A minibinder against an inclusion body protein

A tyrosine on one strand of the Pseudoalteromonas luteoviolacea inclusion body protein marks this site: three consecutive hydrophobic residues of the starting 85-residue minibinder gather around it, and one also hydrogen-bonds to its backbone. Every structure and every effect on binding described here is computed rather than measured.

Target sequence: MAKVWTINVQVNTLYMSQLSGTGTWENPIGRGQYFNDNVRMTAVSNDPSDNVHVGNDNDFVLTVGADDQIRWQISEMNPIFGNHRSVVMYGFAKGDNWDNNLTPPGLDPVEVTSAVLLNGFDATSQPSGEFLRTDNVDSSVPHTTVRAKAKSATINYHMKVLLLDTSDIENPTISKYIQIDPKISIQK

Starting binder: QEKKELLEQELQQLMQQLQQQPQVFMQHFSSQFGPYVYTGSDDDDDGDDYLFFKSEEDFMKGLRQYFREEKKRAKALLQALREQQ

Here is the predicted structure of the unmutated complex.
């Protein structure tokens, strides 16, 4: 049975704000750079028998099969008052093998499983219910479907991300253009 | 006078909460026009992207409009609460 995977991407925006350079819309910074635990990815499926997948930026690999759906939700890792930074995805660099194996991404509203890792989580172990809080919401997030005729492949895609400065909400600005380079592994 | 200052503080806090919700902007934007995804047209490097906005300018126009509308709505709500008192 086809699965629905939600990849929850948490970004430490303070760390990102301190990186050298700003990038551009066409050429974001961070190509091949390891952000380590400053970008945390947690993928949860709609099948309760599946393990939760956890990883960091370039080390994150989600394994999917034909007809599976994939959805991305990005947010601030440390949402505290007075933080004027936020993150938004503005696209993908497709990487190898996207078009043969995945549909073009859509943005129409879909149900996502929002997941937050709580204190005490050890990234090297499987999260239990005590360390994971989930909620299902409708959201306009990027999403794609693994094609029915997809082949076994690794897709090294790139998330294009804006770091926003919203200290003046009437005049928000883009402070950086960032690329995050995770992977999808398609298994038959 | 003190009540006015408290309402202004509540508006400020509400607007700070909105600053943390760029995904709500994406939902508003897509509901007006549907998802816009395009590839580059010609060259190998330029054709490698899926972009959700036609340009940076279009993204920024939409974002500014979204925040202005949200600020207007928040002000109207606070005014209505003040008039109930």
């Amino acid at each position: 049975m086809a699965k629905v995977w939600t990849i929850n991407v948490q970004v430490n925006t303070l760390y990102m704000s301190q990186l050298s350079g700003t990038g551009t819309w066409e050429n974001p910074i961070g190509r091949g750079q390891y952000f380590n635990d400053n970008v945390r990815m947690t993928a949860v499926s709609n099948d309760p028998s599946d393990n939760v997948h956890v990883g960091n930026d370039n080390d994150f690999v989600l394994t999917v099969g034909a007809d599976d759906q994939i959805r991305w939700q990005i947010s601030e890792m440390n949402p505290i008052f007075g933080n004027h930074r936020s993150v938004v995805m503005y696209g993908f660099a497709k990487g190898d093998n996207w078009d043969n194996n995945l549909t073009p991404p859509g943005l129409d509203p879909v149900e996502v499983t929002s997941a937050v890792l709580l204190n005490g989580f050890d990234a090297t172990s499987q999260p239990s219910g005590e360390f994971l809080r989930t909620d299902n919401v409708d959201s306009s997030v990027p999403h794609t479907t693994v094609r029915a005729k997809a082949k076994s492949a690794t897709i090294n895609y790139h998330m294009k991300v804006l770091l926003l400065d919203t200290s003046d909400i009437e005049n928000p600005t883009i402070s950086k253009y960032i690329q995050i380079d995770p992977k999808i592994s398609i298994q038959k | 006078q003190e009540k006015k200052e408290l309402l202004e503080q509540e508006l400020q806090q509400l607007m700070q909460q909105l600053q943390q919700q760029p995904q709500v902007f994406m939902q508003h934007f897509s509901s007006q026009f549907g998802p816009y995804v395009y590839t580059g047209s010609d060259d190998d490097d330029d054709g490698d992207d899926y972009l959700f906005f036609k340009s940076e300018e279009d993204f920024m126009k939409g974002l500014r409009q979204y925040f202005r509308e949200e600020k207007k709505r928040a002000k109207a709500l606070l005014q209505a609460l003040r008039e109930q008192q």

That tyrosine is target Y90. Binder residues 48 to 52 run alongside its strand, making backbone hydrogen bonds to target K94, F92 and Y90. The binder's third helix lies across target W25, L162, L164, P172 and I174, while its first two helices reach target I169, N83, V88 and S140.

1. Q13R, D45P and S55N together are predicted to improve binding over the start. Binder positions 13 and 45 have no lasting contact with the target before or after, and position 55 only grazes target W25, so their own contacts do not explain the gain. Elsewhere, binder Q20 trades a hydrogen bond to target N83 for packing against P79, and binder V37 and D48 settle against target L107 and K94. All three mutations are carried forward.

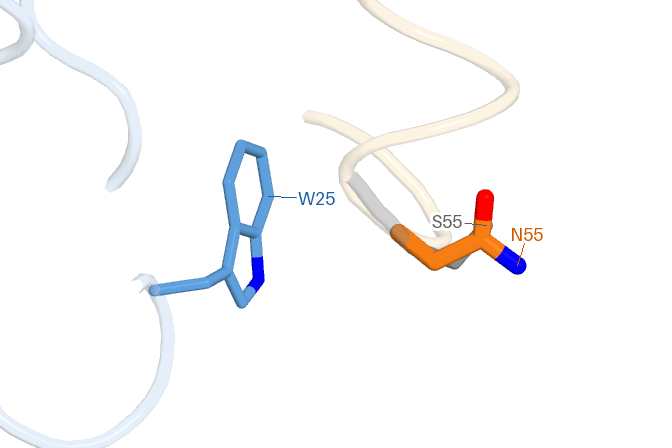
S55N beside target W25, with the old side chain in gray, the new one in orange and the target in blue. The close-ups each come from a single predicted structure, whose polar contacts are dashed; only those that persist from model to model count as bonds in the text.

2. With M15L and M26A, predicted binding is weaker than for the best design so far. Binder M15 rests on target T166 and I169, whereas leucine hardly reaches I169. Alanine at 26 gives up a faint contact with target V88. Lost reach is a plausible cause at either position, and neither mutation is kept.

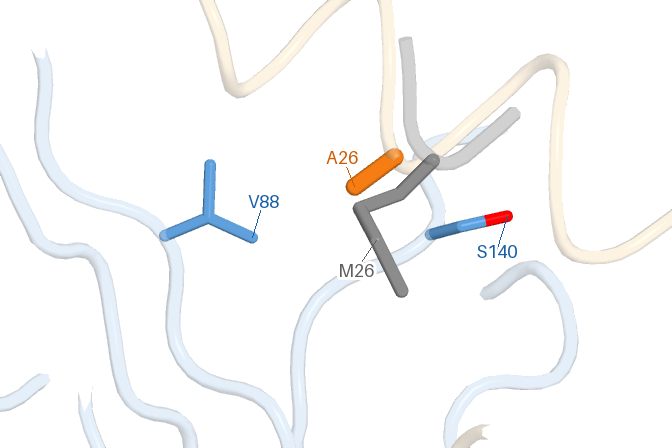
M26A with target V88 and S140.

3. L63F and K71D, both in the third helix, bring a predicted loss. Phenylalanine adds target L164 and T166 to the leucine's contact with P172, but aspartate forfeits the lysine's salt bridge to target E170 and lies against I169. The missing charge pair may outweigh the extra packing, although the two effects are not separated. Both mutations are dropped.

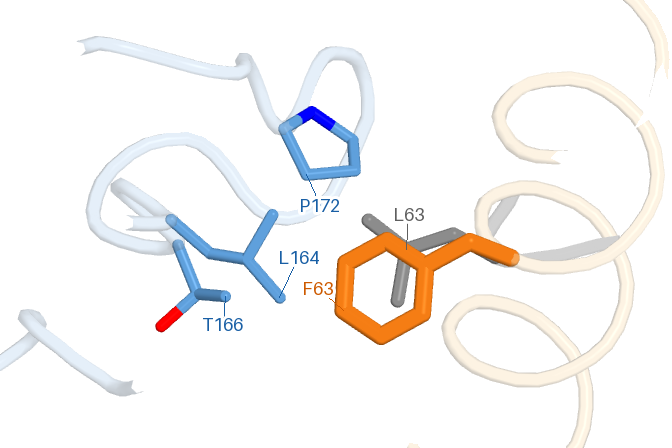
L63F with target L164, T166 and P172.

4. The variant carrying Q19H and M60V is predicted to bind more weakly. Binder Q19 hydrogen-bonds to target E76, N83 and R85; histidine instead makes a backbone hydrogen bond to target S86 and leans on T166 and I169. Valine at 60, shorter than methionine, keeps only a trace of the contact with target I174. Either change could be responsible, and the pair is set aside.

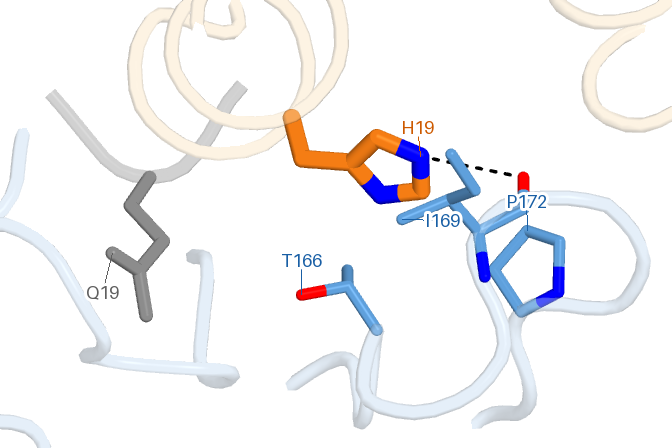
Q19H near target T166, I169 and P172, with the old binder superimposed on the new pose.

5. S30V and D49Q are predicted to strengthen binding. Valine sits against target S140, which the serine only brushes. Glutamine stays on target K160, with a hydrogen bond replacing the salt bridge, so a negative charge seems dispensable here. The gain belongs to the pair, and both join the best design so far.

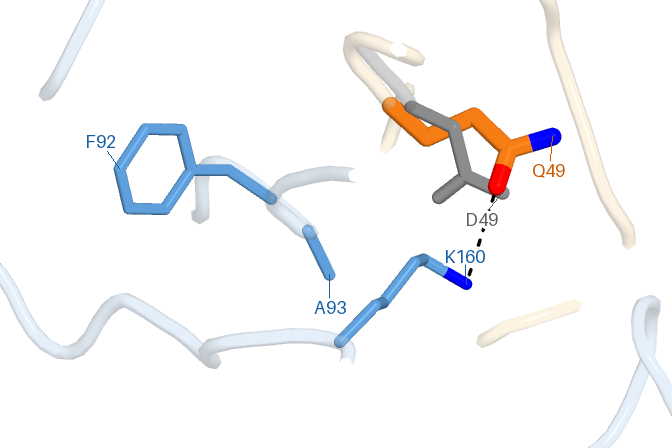
D49Q with target F92, A93 and K160.

6. L51A and F67W leave predicted binding about the same. Alanine loses most of the leucine's contact with target Y90. Tryptophan retains the packing against target T166 and P172 and donates a hydrogen bond to the backbone of I169. A loss and a gain may cancel, or both may be small; neither mutation is adopted.

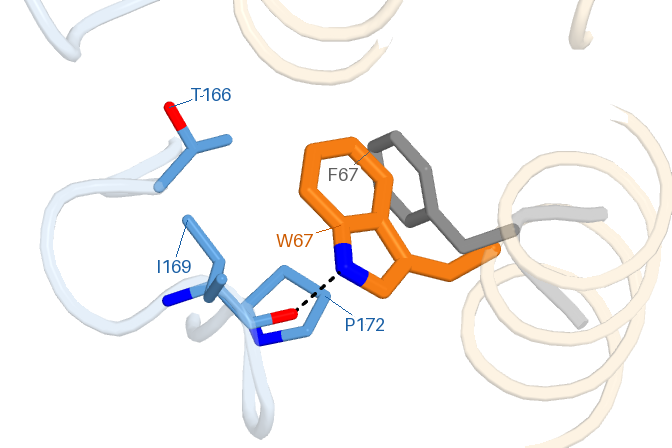
F67W with target T166, I169 and P172.

7. L18M, P22S and Y36P are predicted to impair binding. Binder residue 18 leaves target S86, serine at 22 exchanges the proline's packing on target I74 and S75 for a hydrogen bond to the V87 backbone, and the new proline at 36 meets target L107. Binder Q19 also loses its bonds to the backbone of target E76 and N83, suggesting that the junction of the first two helices is disturbed. The variant is discarded.

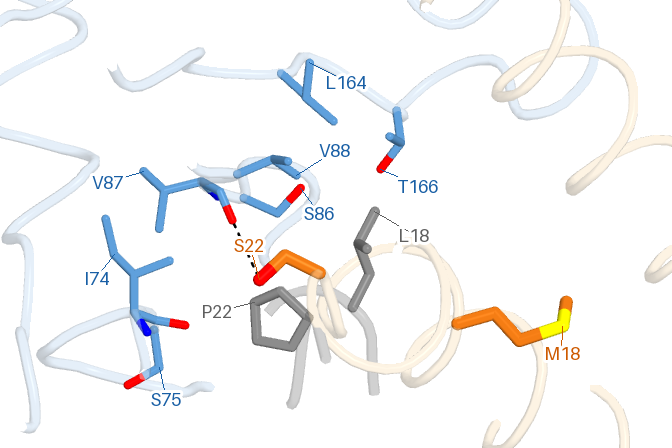
P22S and L18M with target I74, S75, S86, V87, V88, L164 and T166.

8. For M15L with Q19R, predicted binding is essentially unchanged. Leucine holds the methionine's contact with target I169. Arginine abandons the glutamine's partners, target E76, N83 and R85, but hydrogen-bonds to T166 and S86, while binder Q16 picks up target I80, F81 and N83. One polar network appears to stand in for another, and the best design so far stays as it is.

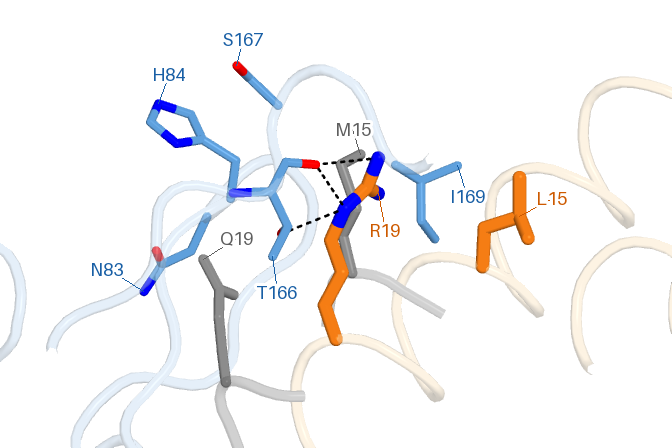
Q19R and M15L near target N83, H84, T166, S167 and I169, with the old binder overlaid on the new pose.

9. F52V and E56S produce a large predicted loss. The ring of binder F52 lies among target M89, Y90, G91, F92, L107 and P142; valine preserves the backbone hydrogen bond but reaches only Y90 and L107. Serine at 56 loses target I174 while keeping W25 and the hydrogen bond to Y177. The missing ring looks the likelier cause, though it is not tested alone. Neither mutation survives.

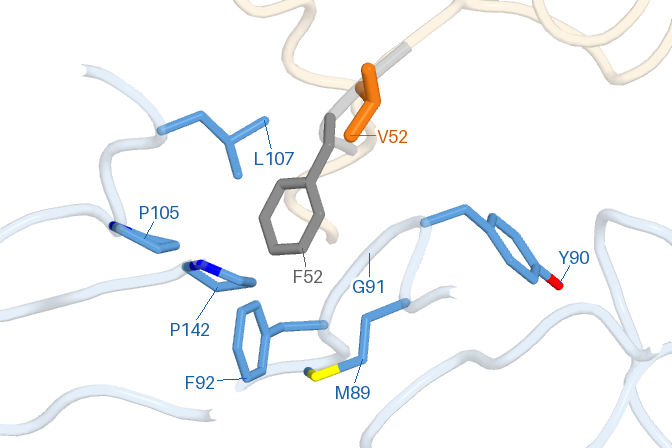
F52V with target M89, Y90, G91, F92, P105, L107 and P142.

10. With D48E and F59Y, predicted binding is far weaker. Glutamate gains a salt bridge to target K94 but comes close to the like charge of D99. Binder F59 touches target W25, L162, L164 and I174, and tyrosine retains only L162, perhaps because its hydroxyl is hard to accommodate on so nonpolar a patch. Repulsion and lost packing could both contribute, and the pair is dropped.

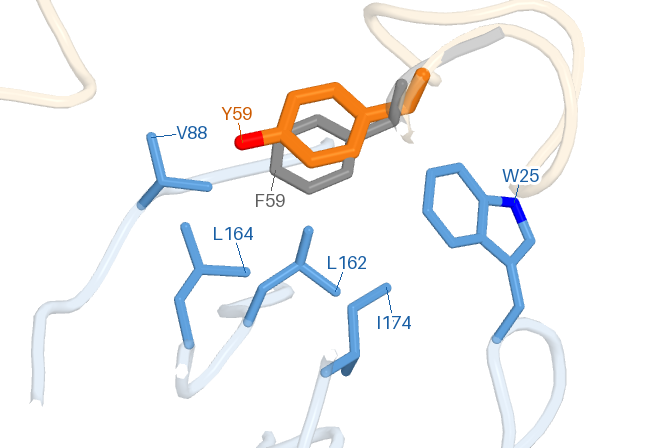
F59Y with target W25, V88, L162, L164 and I174.

11. The design with L18M and E56A is predicted to bind more tightly. Methionine only skims target S86, V88 and L164, where leucine packs against S86. Alanine stays on target W25 but gives up I174 and Y177, hydrogen bond included. Although binder F53 gains target V88, the contacts do not readily explain the result; one possibility is that partly burying the glutamate costs more than its hydrogen bond repays. Both mutations are carried forward.

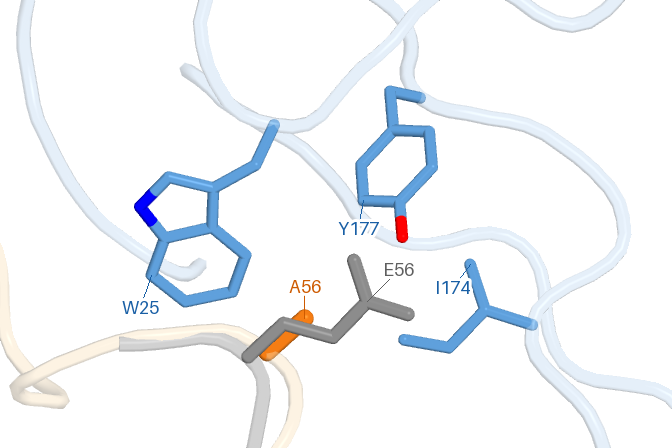
E56A with target W25, I174 and Y177.

12. Q17W and Q20E are predicted to weaken binding greatly. Binder position 17 has no stable target contact with either side chain. Glutamate at 20 leaves target P79 and hovers at the edge of the loop from F81 to H84. The binder shifts on the target, and its Q19 loses the backbone partners at target E76 and N83. Neither mutation is retained.

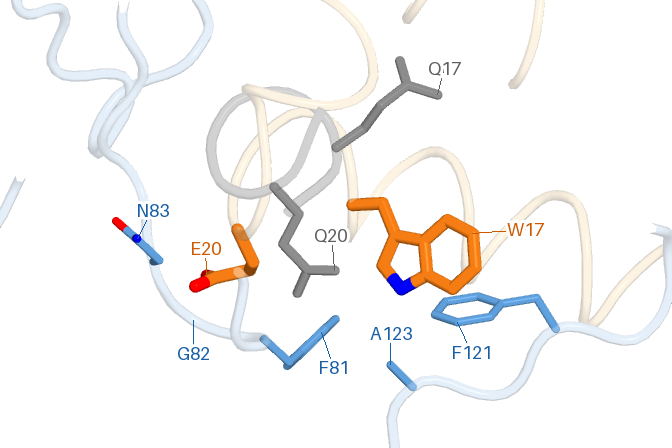
Q20E and Q17W near target F81, G82, N83, F121 and A123, with the old binder superimposed on the new pose.

13. Q23M, F53M and M60S give a steep predicted loss. Methionine at 23 cannot reproduce the glutamine's hydrogen bond to target Q73 and moves to S86. Methionine at 53 keeps target W25 but loses V88 and Y90, and serine at 60 has little left of the packing along target P172, T173 and I174. The pose changes too, so blame cannot be apportioned, and all three are discarded.

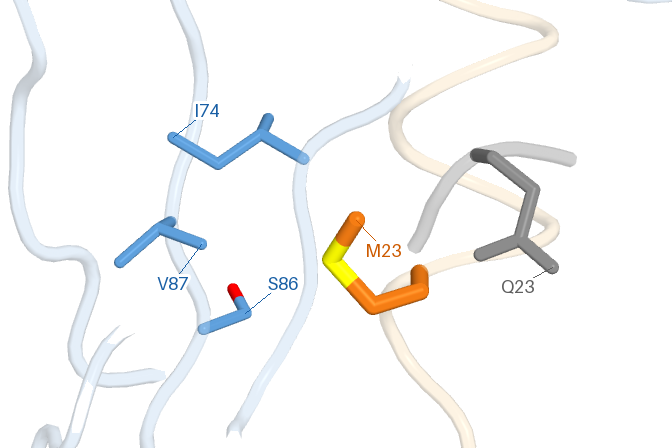
Q23M near target I74, S86 and V87, with the old binder overlaid on the new pose.

14. Combining L11K, Q17W and M26A is predicted to impair binding severely. Binder positions 11 and 17 make no persistent target contact before or after, and residue 26 moves from target S140 to V88. Binder Q12, Q19 and Q20 lose contacts with target F81, E76 and P79, respectively, which suggests a less well seated first helix. None of the three is kept.

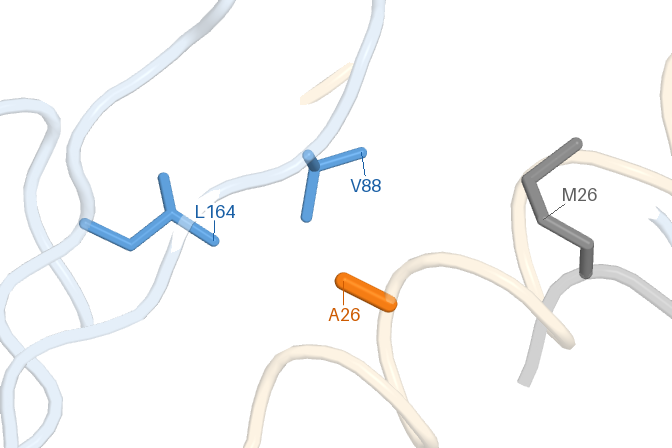
M26A near target V88 and L164, with the old binder superimposed on the new pose.

15. M15L with Q17W makes predicted binding much weaker. Leucine still lies on target I169, the tryptophan finds no regular partner, and binder P22 loses target I74 while binder M26 gains target V88. These small changes do not account for so large a drop. Since M15L is tolerated alongside Q19R and every variant with Q17W fares badly, suspicion falls on the tryptophan, though it is never tried alone. The pair is rejected.

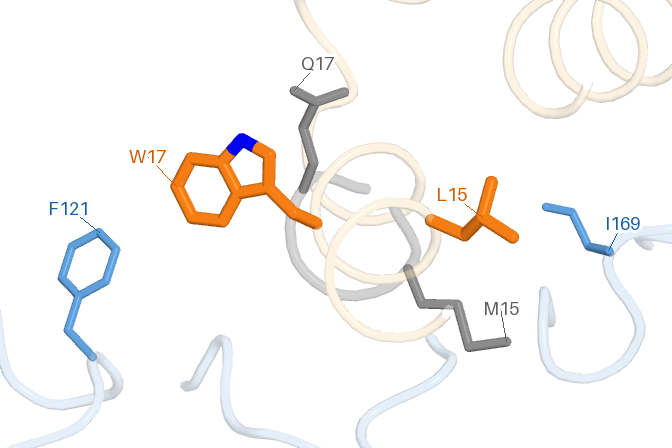
M15L and Q17W near target F121 and I169, with the old binder overlaid on the new pose.

The best design overall comes from trial 11 and carries Q13R, L18M, S30V, D45P, D49Q, S55N and E56A. It is predicted to bind far more tightly than the start, and its interface is modelled with confidence.

Final binder: QEKKELLEQELQRLMQQMQQQPQVFMQHFVSQFGPYVYTGSDDDPDGDQYLFFKNAEDFMKGLRQYFREEKKRAKALLQALREQQ

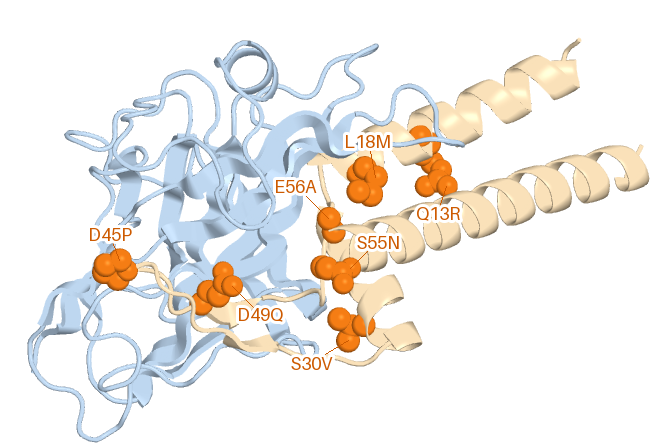
The whole final complex, with the target in pale blue, the binder in pale orange and the side chains that differ from the start as orange spheres.

The predictions favor a binder that pairs its backbone with target Y90, F92 and K94 and surrounds that pairing with aromatic rings: binder Y50 against target W98 and P105, binder F52 among target M89, F92, L107 and P142, and binder F53 on target W25, V88 and Y90. Along the third helix they favor sizeable nonpolar side chains, with binder F59 and M60 covering target L162, L164 and I174, an aromatic residue at 67, and a lysine at 71 facing target E170. Near the junction of the first two helices, they favor keeping binder Q19, Q20, P22 and Q23 against the target stretch from Q73 to N83, although arginine at 19 is tolerated with M15L.

Acidic side chains appear unnecessary at binder positions 49 and 56, where glutamine and alanine accompany predicted gains, as does valine at 30. The changes to avoid, all inferred from combined mutations, are shrinking binder residues 26, 52 or 60, adding a hydroxyl at 59, placing an acid at 20 or 71, lengthening the acid at 48 toward target D99, and putting tryptophan at 17.